Client: Which surface of the tellurium resistance protein TerW does this nanobody cover?

The target sequence is MLLSPKQFRNFKLTLLLSHGKPVSKARIIRELNCSEPTLTRALRELRDLYCADIRFSKIGITYQLVDKGMLTKKDVKRIEELLAQHLSLKAEEATSHVFLDKEKKKPVSLSLRMSVIRKIDGLSHRLETTRSEIVEMVVDRFIEMLLKETLNSESPKQKMP

The starting nanobody is QVQLVESGGGLVQAGGTLKLSCAASGSTSSISGMAWYRQAPGKQRELVASINSEGSINYADSVKGRFTISKDNAENTLYLRMNSLKPEDTAVYYCKALRLLDDSTVSYWGQGTQVTVSS

This is the structural model for those sequences.
Amino acid sequence: MLLSPKQFRNFKLTLLLSHGKPVSKARIIRELNCSEPTLTRALRELRDLYCADIRFSKIGITYQLVDKGMLTKKDVKRIEELLAQHLSLKAEEATSHVFLDKEKKKPVSLSLRMSVIRKIDGLSHRLETTRSEIVEMVVDRFIEMLLKETLNSESPKQKMP
Amino acid sequence: QVQLVESGGGLVQAGGTLKLSCAASGSTSSISGMAWYRQAPGKQRELVASINSEGSINYADSVKGRFTISKDNAENTLYLRMNSLKPEDTAVYYCKALRLLDDSTVSYWGQGTQVTVSS
């Protein structure tokens, strides 16, 4: 299963700090491919989730997990496995991109209610096209309408059922 | 899915003692850590104490030496013994559990129990 960008960053950050030795801010930013504000948020989330003590050193410009809080060795091992699985799936995706034509399509896995899947399959059958084409068509047709409804909400504290 | 139910709160005079309990039920075998938080009126929720499945314990500075966290693994119940209570300890106390899932780490919260310390 592919991790979201946020899940990946949070797991990668946890793994980088998990040995308890100082890790440079520059290395963390490079490994996470993120901005400093994003790193600050990820550190806050990690501290909050595990009740962990992560300290900054101005001398080395490093972060160090000095107290793991609730983080366990089992957690770290599981995170390693999840990251390895994610990287394996990314490698398969990159290989697939090379062998397919130059269209910029990306595989996406979704969990949908069966009633929604049946609607997609019904239209796919009627139009003799793929599930992917149906999803793209629906998004193209209705995403603008949803954006307008969100932006046209001039009284946001009303309109509850 | 994990459910957490706190109990043991109440009204106590300054200097008194209370023992909070948090009973965990459901998918408890994958709980990797538990914690007590508190929230006083008009303040942000703060960590009070935490314990993980490896036995590591942490306390907030404001409660060190006065509060003791413990867990009964057989009953899946987290405890907080609060001694030498002060009016500043007045808050709603929440139990938190950290659970490892296949693709995520998630937290569960109880409904809270009120602790009121009168002068």
């Amino acid at each position: 299963m592919l991790l979201s960008p946020k899940q990946f960053r949070n797991f990668k950050l946890t793994l980088l700090l998990s040995h308890g030795k100082p890790v440079s801010k520059a290395r963390i930013i490079r490994e996470l491919n993120c901005s400093e504000p994003t790193l600050t948020r990820a550190l806050r989330e990690l501290r909050d989730l595990y009740c962990a003590d992560i300290r900054f050193s101005k001398i080395g410009i490093t972060y160090q997990l000095v107290d793991k809080g609730m983080l366990t060795k089992k957690d770290v091992k599981r995170i390693e496995e999840l990251l390895a699985q994610h990287l394996s799936l990314k490698a398969e995706e990159a290989t697939s991109h090379v062998f397919l034509d130059k269209e910029k399509k990306k595989p996406v896995s979704l969990s949908l209610r069966m009633s929604v899947i049946r609607k997609i399959d019904g239209l796919s059958h009627r139009l003799e096209t793929t599930r992917s084409e149906i999803v793209e068509m629906v998004v193209d047709r209705f995403i603008e309408m949803l954006l307008k409804e969100t932006l046209n909400s001039e009284s946001p504290k009303q309109k509850m059922p | 899915q994990v459910q957490l139910v706190e109990s043991g709160g109440g009204l106590v005079q300054a200097g008194g003692t209370l023992k909070l309990s948090c009973a965990a039920s459901g998918s408890t075998s994958s709980i990797s850590g538990m914690a007590w938080y508190r929230q006083a009126p008009g303040k942000q929720r703060e960590l009070v104490a935490s314990i993980n499945s490896e036995g590591s314990i942490n306390y907030a500075d404001s409660v060190k030496g006065r509060f003791t966290i413990s867990k009964d693994n057989a009953e899946n119940t987290l405890y907080l013994r609060m001694n030498s209570l002060k009016p500043e300890d007045t808050a709603v106390y929440y139990c938190k559990a950290l659970r490892l899932l296949d693709d995520s780490t998630v937290s569960y919260w109880g409904q809270g129990t009120q602790v009121t310390v009168s002068s």

Consultant: It covers a patch of helices and loops, where the target's L49, Y50 and M70 offer hydrophobic contact alongside charged D67, D75 and R78. Numbering is sequential along each chain, not an antibody scheme. Every structure here, and every gain, loss or tie, is computed rather than measured.

Client: What does D103W do in the binder's CDR3?

Consultant: Computed binding goes down. The aspartate rests against target M1, while tryptophan gives that up and makes a backbone hydrogen bond to target Q7. Its large ring apparently finds no useful packing, so the starting design remains the running best.

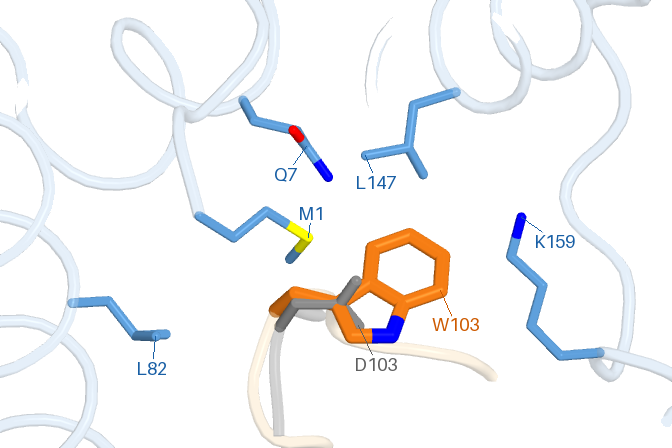
D103W near target M1, Q7 and L82, with the old binder overlaid on the new pose, the old side chain gray, the new one orange and target residues blue. These views use one predicted model apiece and draw its polar contacts as dashes; a bond that most other predictions lack is treated as absent in the text.

Client: And K96R, in the same loop?

Consultant: This mutation is predicted to stabilize the complex. Arginine keeps lysine's hydrogen bonds to the backbone of target D48 and L49 and adds packing against L49, although binder T105 loses contact with target Y50. The broad, flat guanidinium group may fit this spot better. K96R is carried forward.

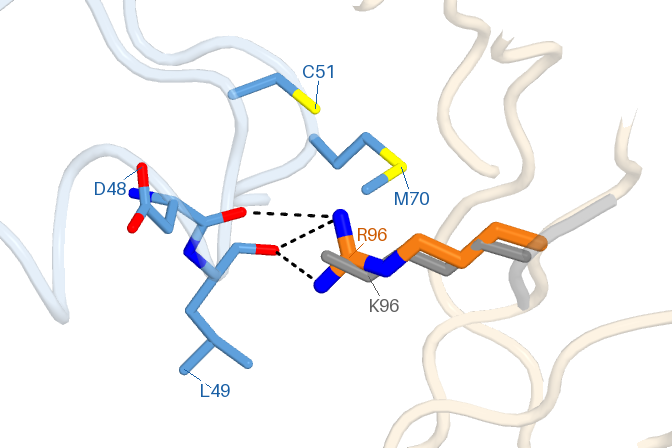
K96R beside target D48, L49, C51 and M70.

Client: How does S53Y fare in CDR2?

Consultant: It lowers computed binding. Serine only grazes target T72, and tyrosine finds no lasting contact. Binder T105 gains a hydrogen bond to target Y50, so the contacts leave the decline unexplained.

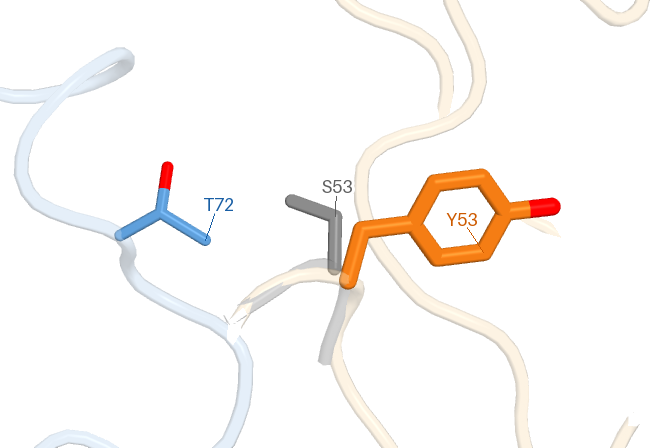
S53Y with target T72.

Client: What about L100D in CDR3?

Consultant: Computed binding drops sharply. Leucine lies against target D75 and R78, whereas the aspartate candidate has no reliably predicted pose. Losing a nonpolar side chain and putting negative charge near D75 are plausible causes.

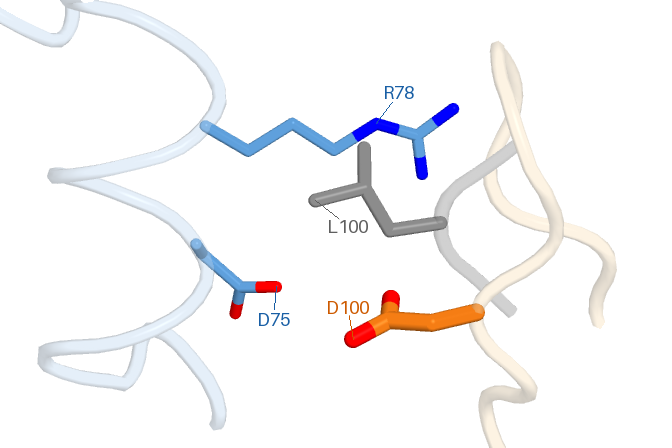
L100D with target D75 and R78.

Client: What happens with R96I?

Consultant: It is predicted to destabilize the complex severely, and the binder can no longer be placed with confidence. Isoleucine's side chain cannot donate hydrogen bonds to the backbone of target D48 and L49, which suggests that those bonds are an anchor.

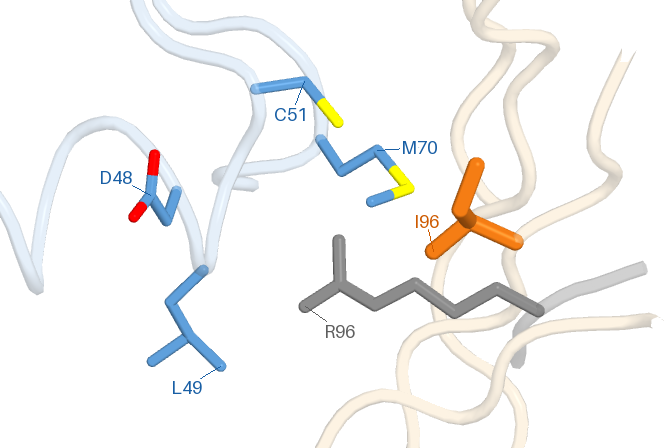
R96I alongside target D48, L49, C51 and M70.

Client: And L100E?

Consultant: Computed binding goes down steeply. Glutamate still touches target D75, bringing like charges together, but lacks leucine's packing against target R78. Binder D102 also loses a salt bridge to R78. With both acids faring badly here, repulsion from D75 is a likely explanation.

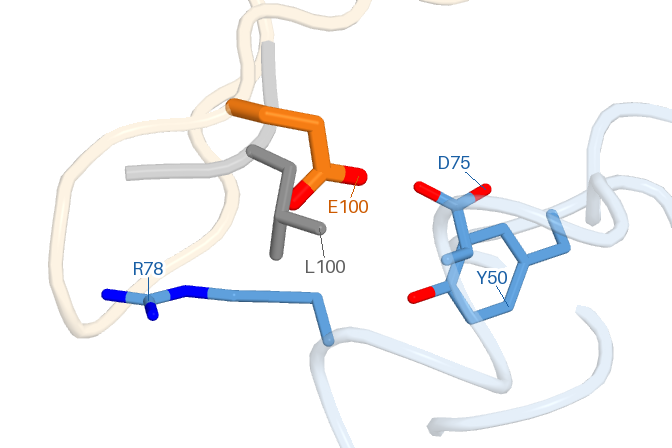
L100E among target Y50, D75 and R78.

Client: What comes of T105V in CDR3?

Consultant: Computed binding is essentially unchanged. Valine, similar in shape to threonine but nonpolar, keeps the contact with target L49 and also reaches target F11. The hydroxyl seems dispensable, but the running best keeps threonine.

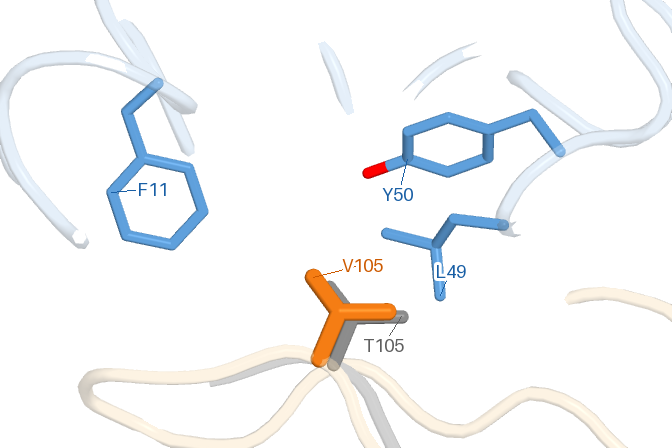
T105V with target F11, L49 and Y50.

Client: How about G33Y in CDR1?

Consultant: The prediction is a strongly destabilized complex. Glycine just brushes target M70, and with tyrosine no dependable pose emerges. There may be no room for a ring where the binder had no side chain.

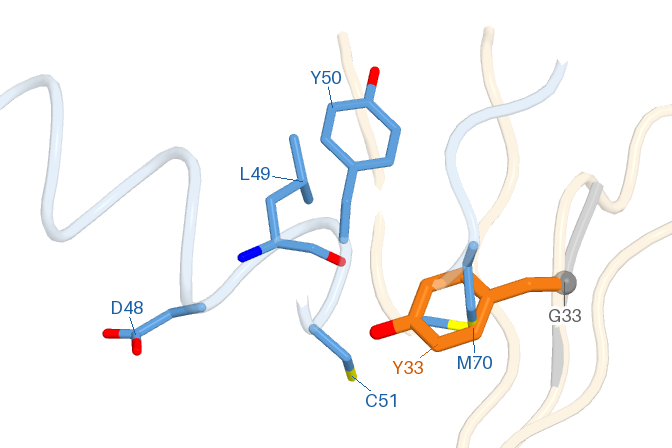
G33Y overlaid on the earlier design's pose, near target L49, Y50 and M70.

Client: What does S56K do in CDR2?

Consultant: Computed binding goes up. Serine hardly reaches target G69, but the longer, positive lysine forms a salt bridge with target D67, the probable source of the gain. Binder L101 also picks up a backbone hydrogen bond to target R78. The running best becomes K96R+S56K.

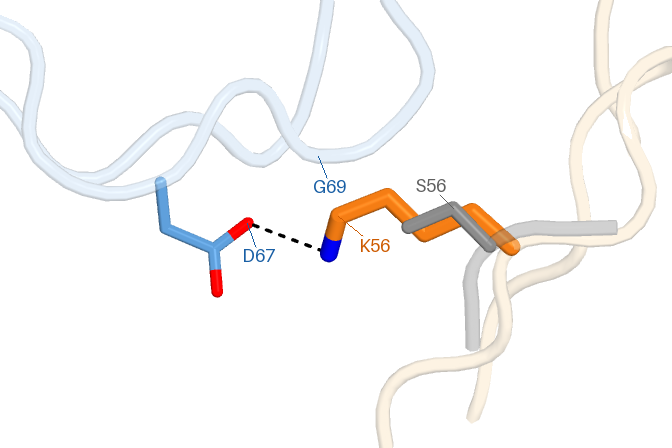
S56K beside target D67 and G69.

Client: And nearby E54D?

Consultant: The predicted effect is neutral. Like glutamate, aspartate sits against target T72 and hydrogen bonds to the backbone of target K73. The shorter acid appears to do the same job, and E54 stays.

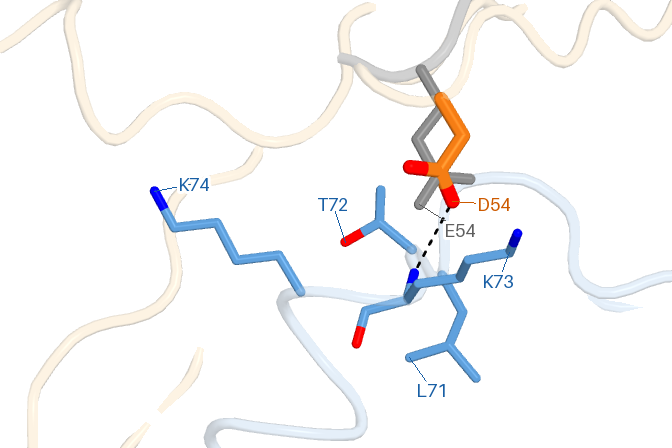
E54D with target L71, T72, K73 and K74.

Client: What is the result for L100H?

Consultant: Computed binding holds about level. Histidine preserves the packing against target D75 and R78 and adds a hydrogen bond to D75, while binder S104 gains a backbone hydrogen bond to R78. This position seems to tolerate polarity, provided the side chain is not negative. Leucine is retained.

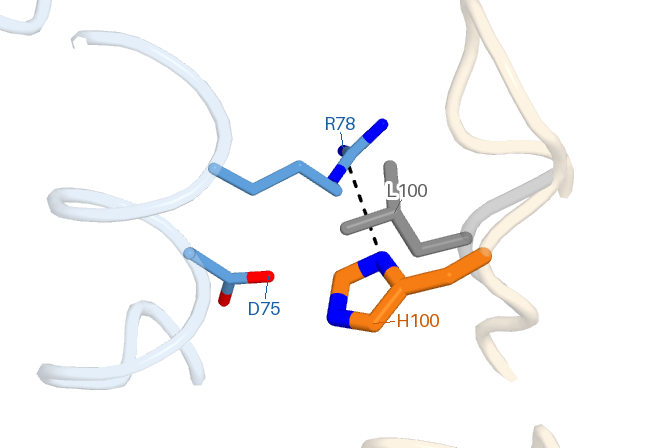
L100H with target D75 and R78, the old binder overlaid on the new pose.

Client: How does R96Y compare?

Consultant: It is predicted to destabilize the complex. Tyrosine maintains the hydrogen bonds to the backbone of target D48 and L49, but packs against target M70 instead of L49. Keeping those bonds may be why it suffers less than isoleucine, while arginine's positive charge probably suits backbone carbonyls better.

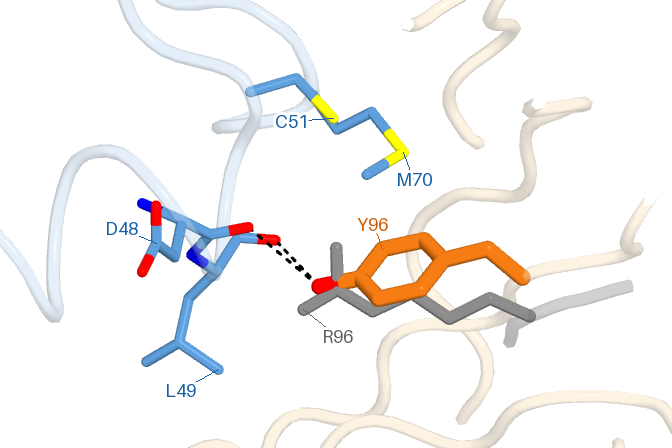
R96Y near target D48, L49, C51 and M70.

Client: What about A35R in CDR1?

Consultant: Computed binding falls a long way. The small alanine sits against target M70, and the arginine candidate yields no trustworthy pose. A long, charged side chain probably crowds this close hydrophobic contact.

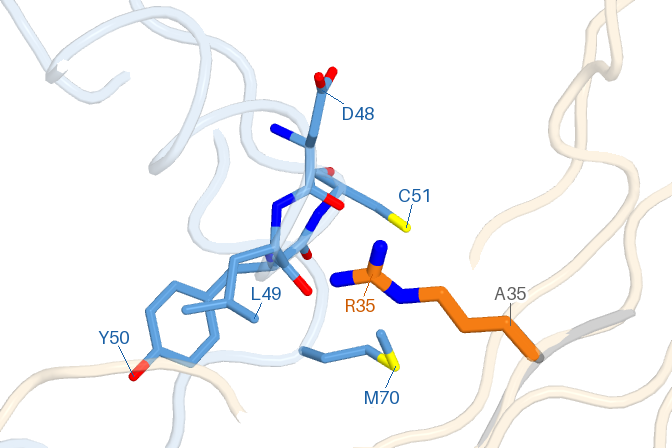
A35R overlaid on the earlier design's pose, near target L49, C51 and M70.

Client: And L101I in CDR3?

Consultant: Predicted stability stays much the same, and the mutation is not kept. Leucine's backbone hydrogen bond to target R78 disappears, and isoleucine makes no persistent contact, so this position seems to contribute little.

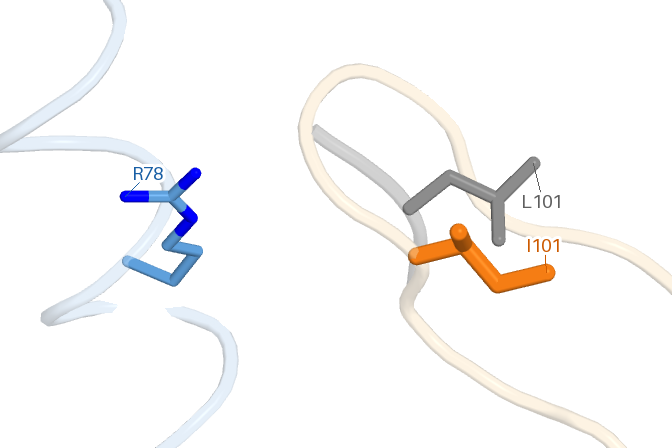
L101I with target R78.

Client: What follows from E54T?

Consultant: A large drop in computed binding. Glutamate contacts target T72 and the backbone of K73, while threonine leaves the pose uncertain. Since aspartate is tolerated, the carboxylate may be what matters, accepting a backbone hydrogen bond near the positive target residues K73 and K74.

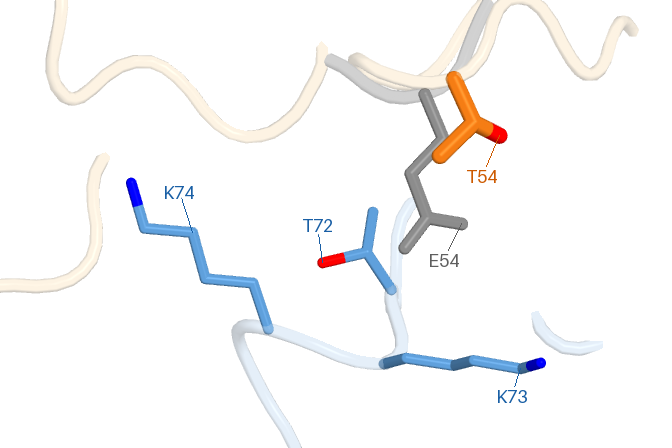
E54T beside target T72, K73 and K74.

Client: How does T105W fare?

Consultant: It is predicted to stabilize the complex greatly. Where threonine touches only target L49, tryptophan lies against L49, Y50, L71 and D75 and hydrogen bonds to Y50. The indole seems to fill space that threonine and valine cannot.

Elsewhere, binder S32 gains a hydrogen bond to target D75, and binder D103 settles against target L3 and L82. Binder R96 loses its packing with target L49, and binder L101 its backbone bond to target R78. The running best is now K96R+S56K+T105W.

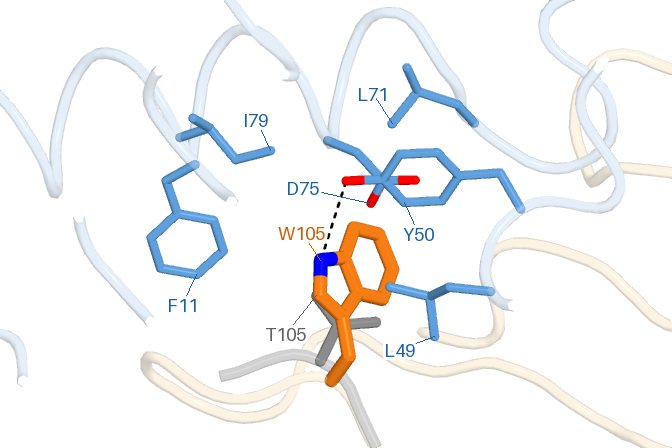
T105W among target F11, L49, Y50, L71, D75 and I79.

Client: What does M34G do in CDR1?

Consultant: Computed binding goes down. Either residue only skims target M70, but other contacts shift. Binder S32 loses its hydrogen bond to target D75, and binder S50 its contact with M70. Binder N52 trades its hydrogen bond to target G69 for packing, and binder K56 adds packing against target D67. Methionine here usually points into the nanobody's core, so glycine may loosen the support for the loops.

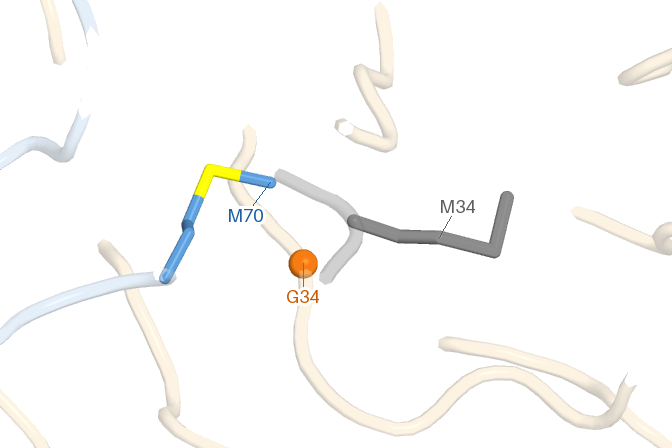
M34G with target M70.

Client: Which candidate is best overall?

Consultant: K96R+S56K+T105W, with computed binding far above the start and a confidently predicted interface.

Its sequence is QVQLVESGGGLVQAGGTLKLSCAASGSTSSISGMAWYRQAPGKQRELVASINSEGKINYADSVKGRFTISKDNAENTLYLRMNSLKPEDTAVYYCRALRLLDDSWVSYWGQGTQVTVSS

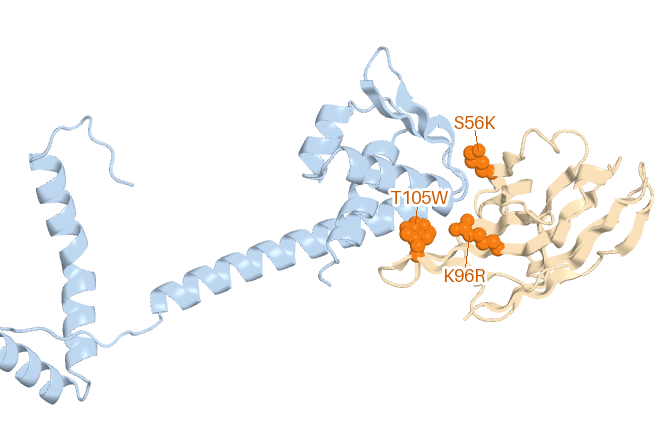
The final complex, with the target pale blue, the binder pale orange and the side chains from K96R+S56K+T105W as orange spheres.

Client: So what does this target want from a binder?

Consultant: The predictions favor tryptophan at binder position 105, against target L49, Y50, L71 and D75, with binder L98 covering target L49, Y50 and M70. Around that packing, they favor arginine at 96 to hydrogen bond to the target backbone at L49, lysine at 56 to pair with target D67, and either acid at 54 for the backbone of target K73. Leucine or histidine suits binder position 100.

In the binder, they argue against acids at 100, threonine at 54, isoleucine or tyrosine at 96, glycine at 34, and bulky replacements for G33 and A35 near target M70. Large rings are also disfavored at 53 and 103, so added bulk seems to pay only where the target has room and a surface to meet it.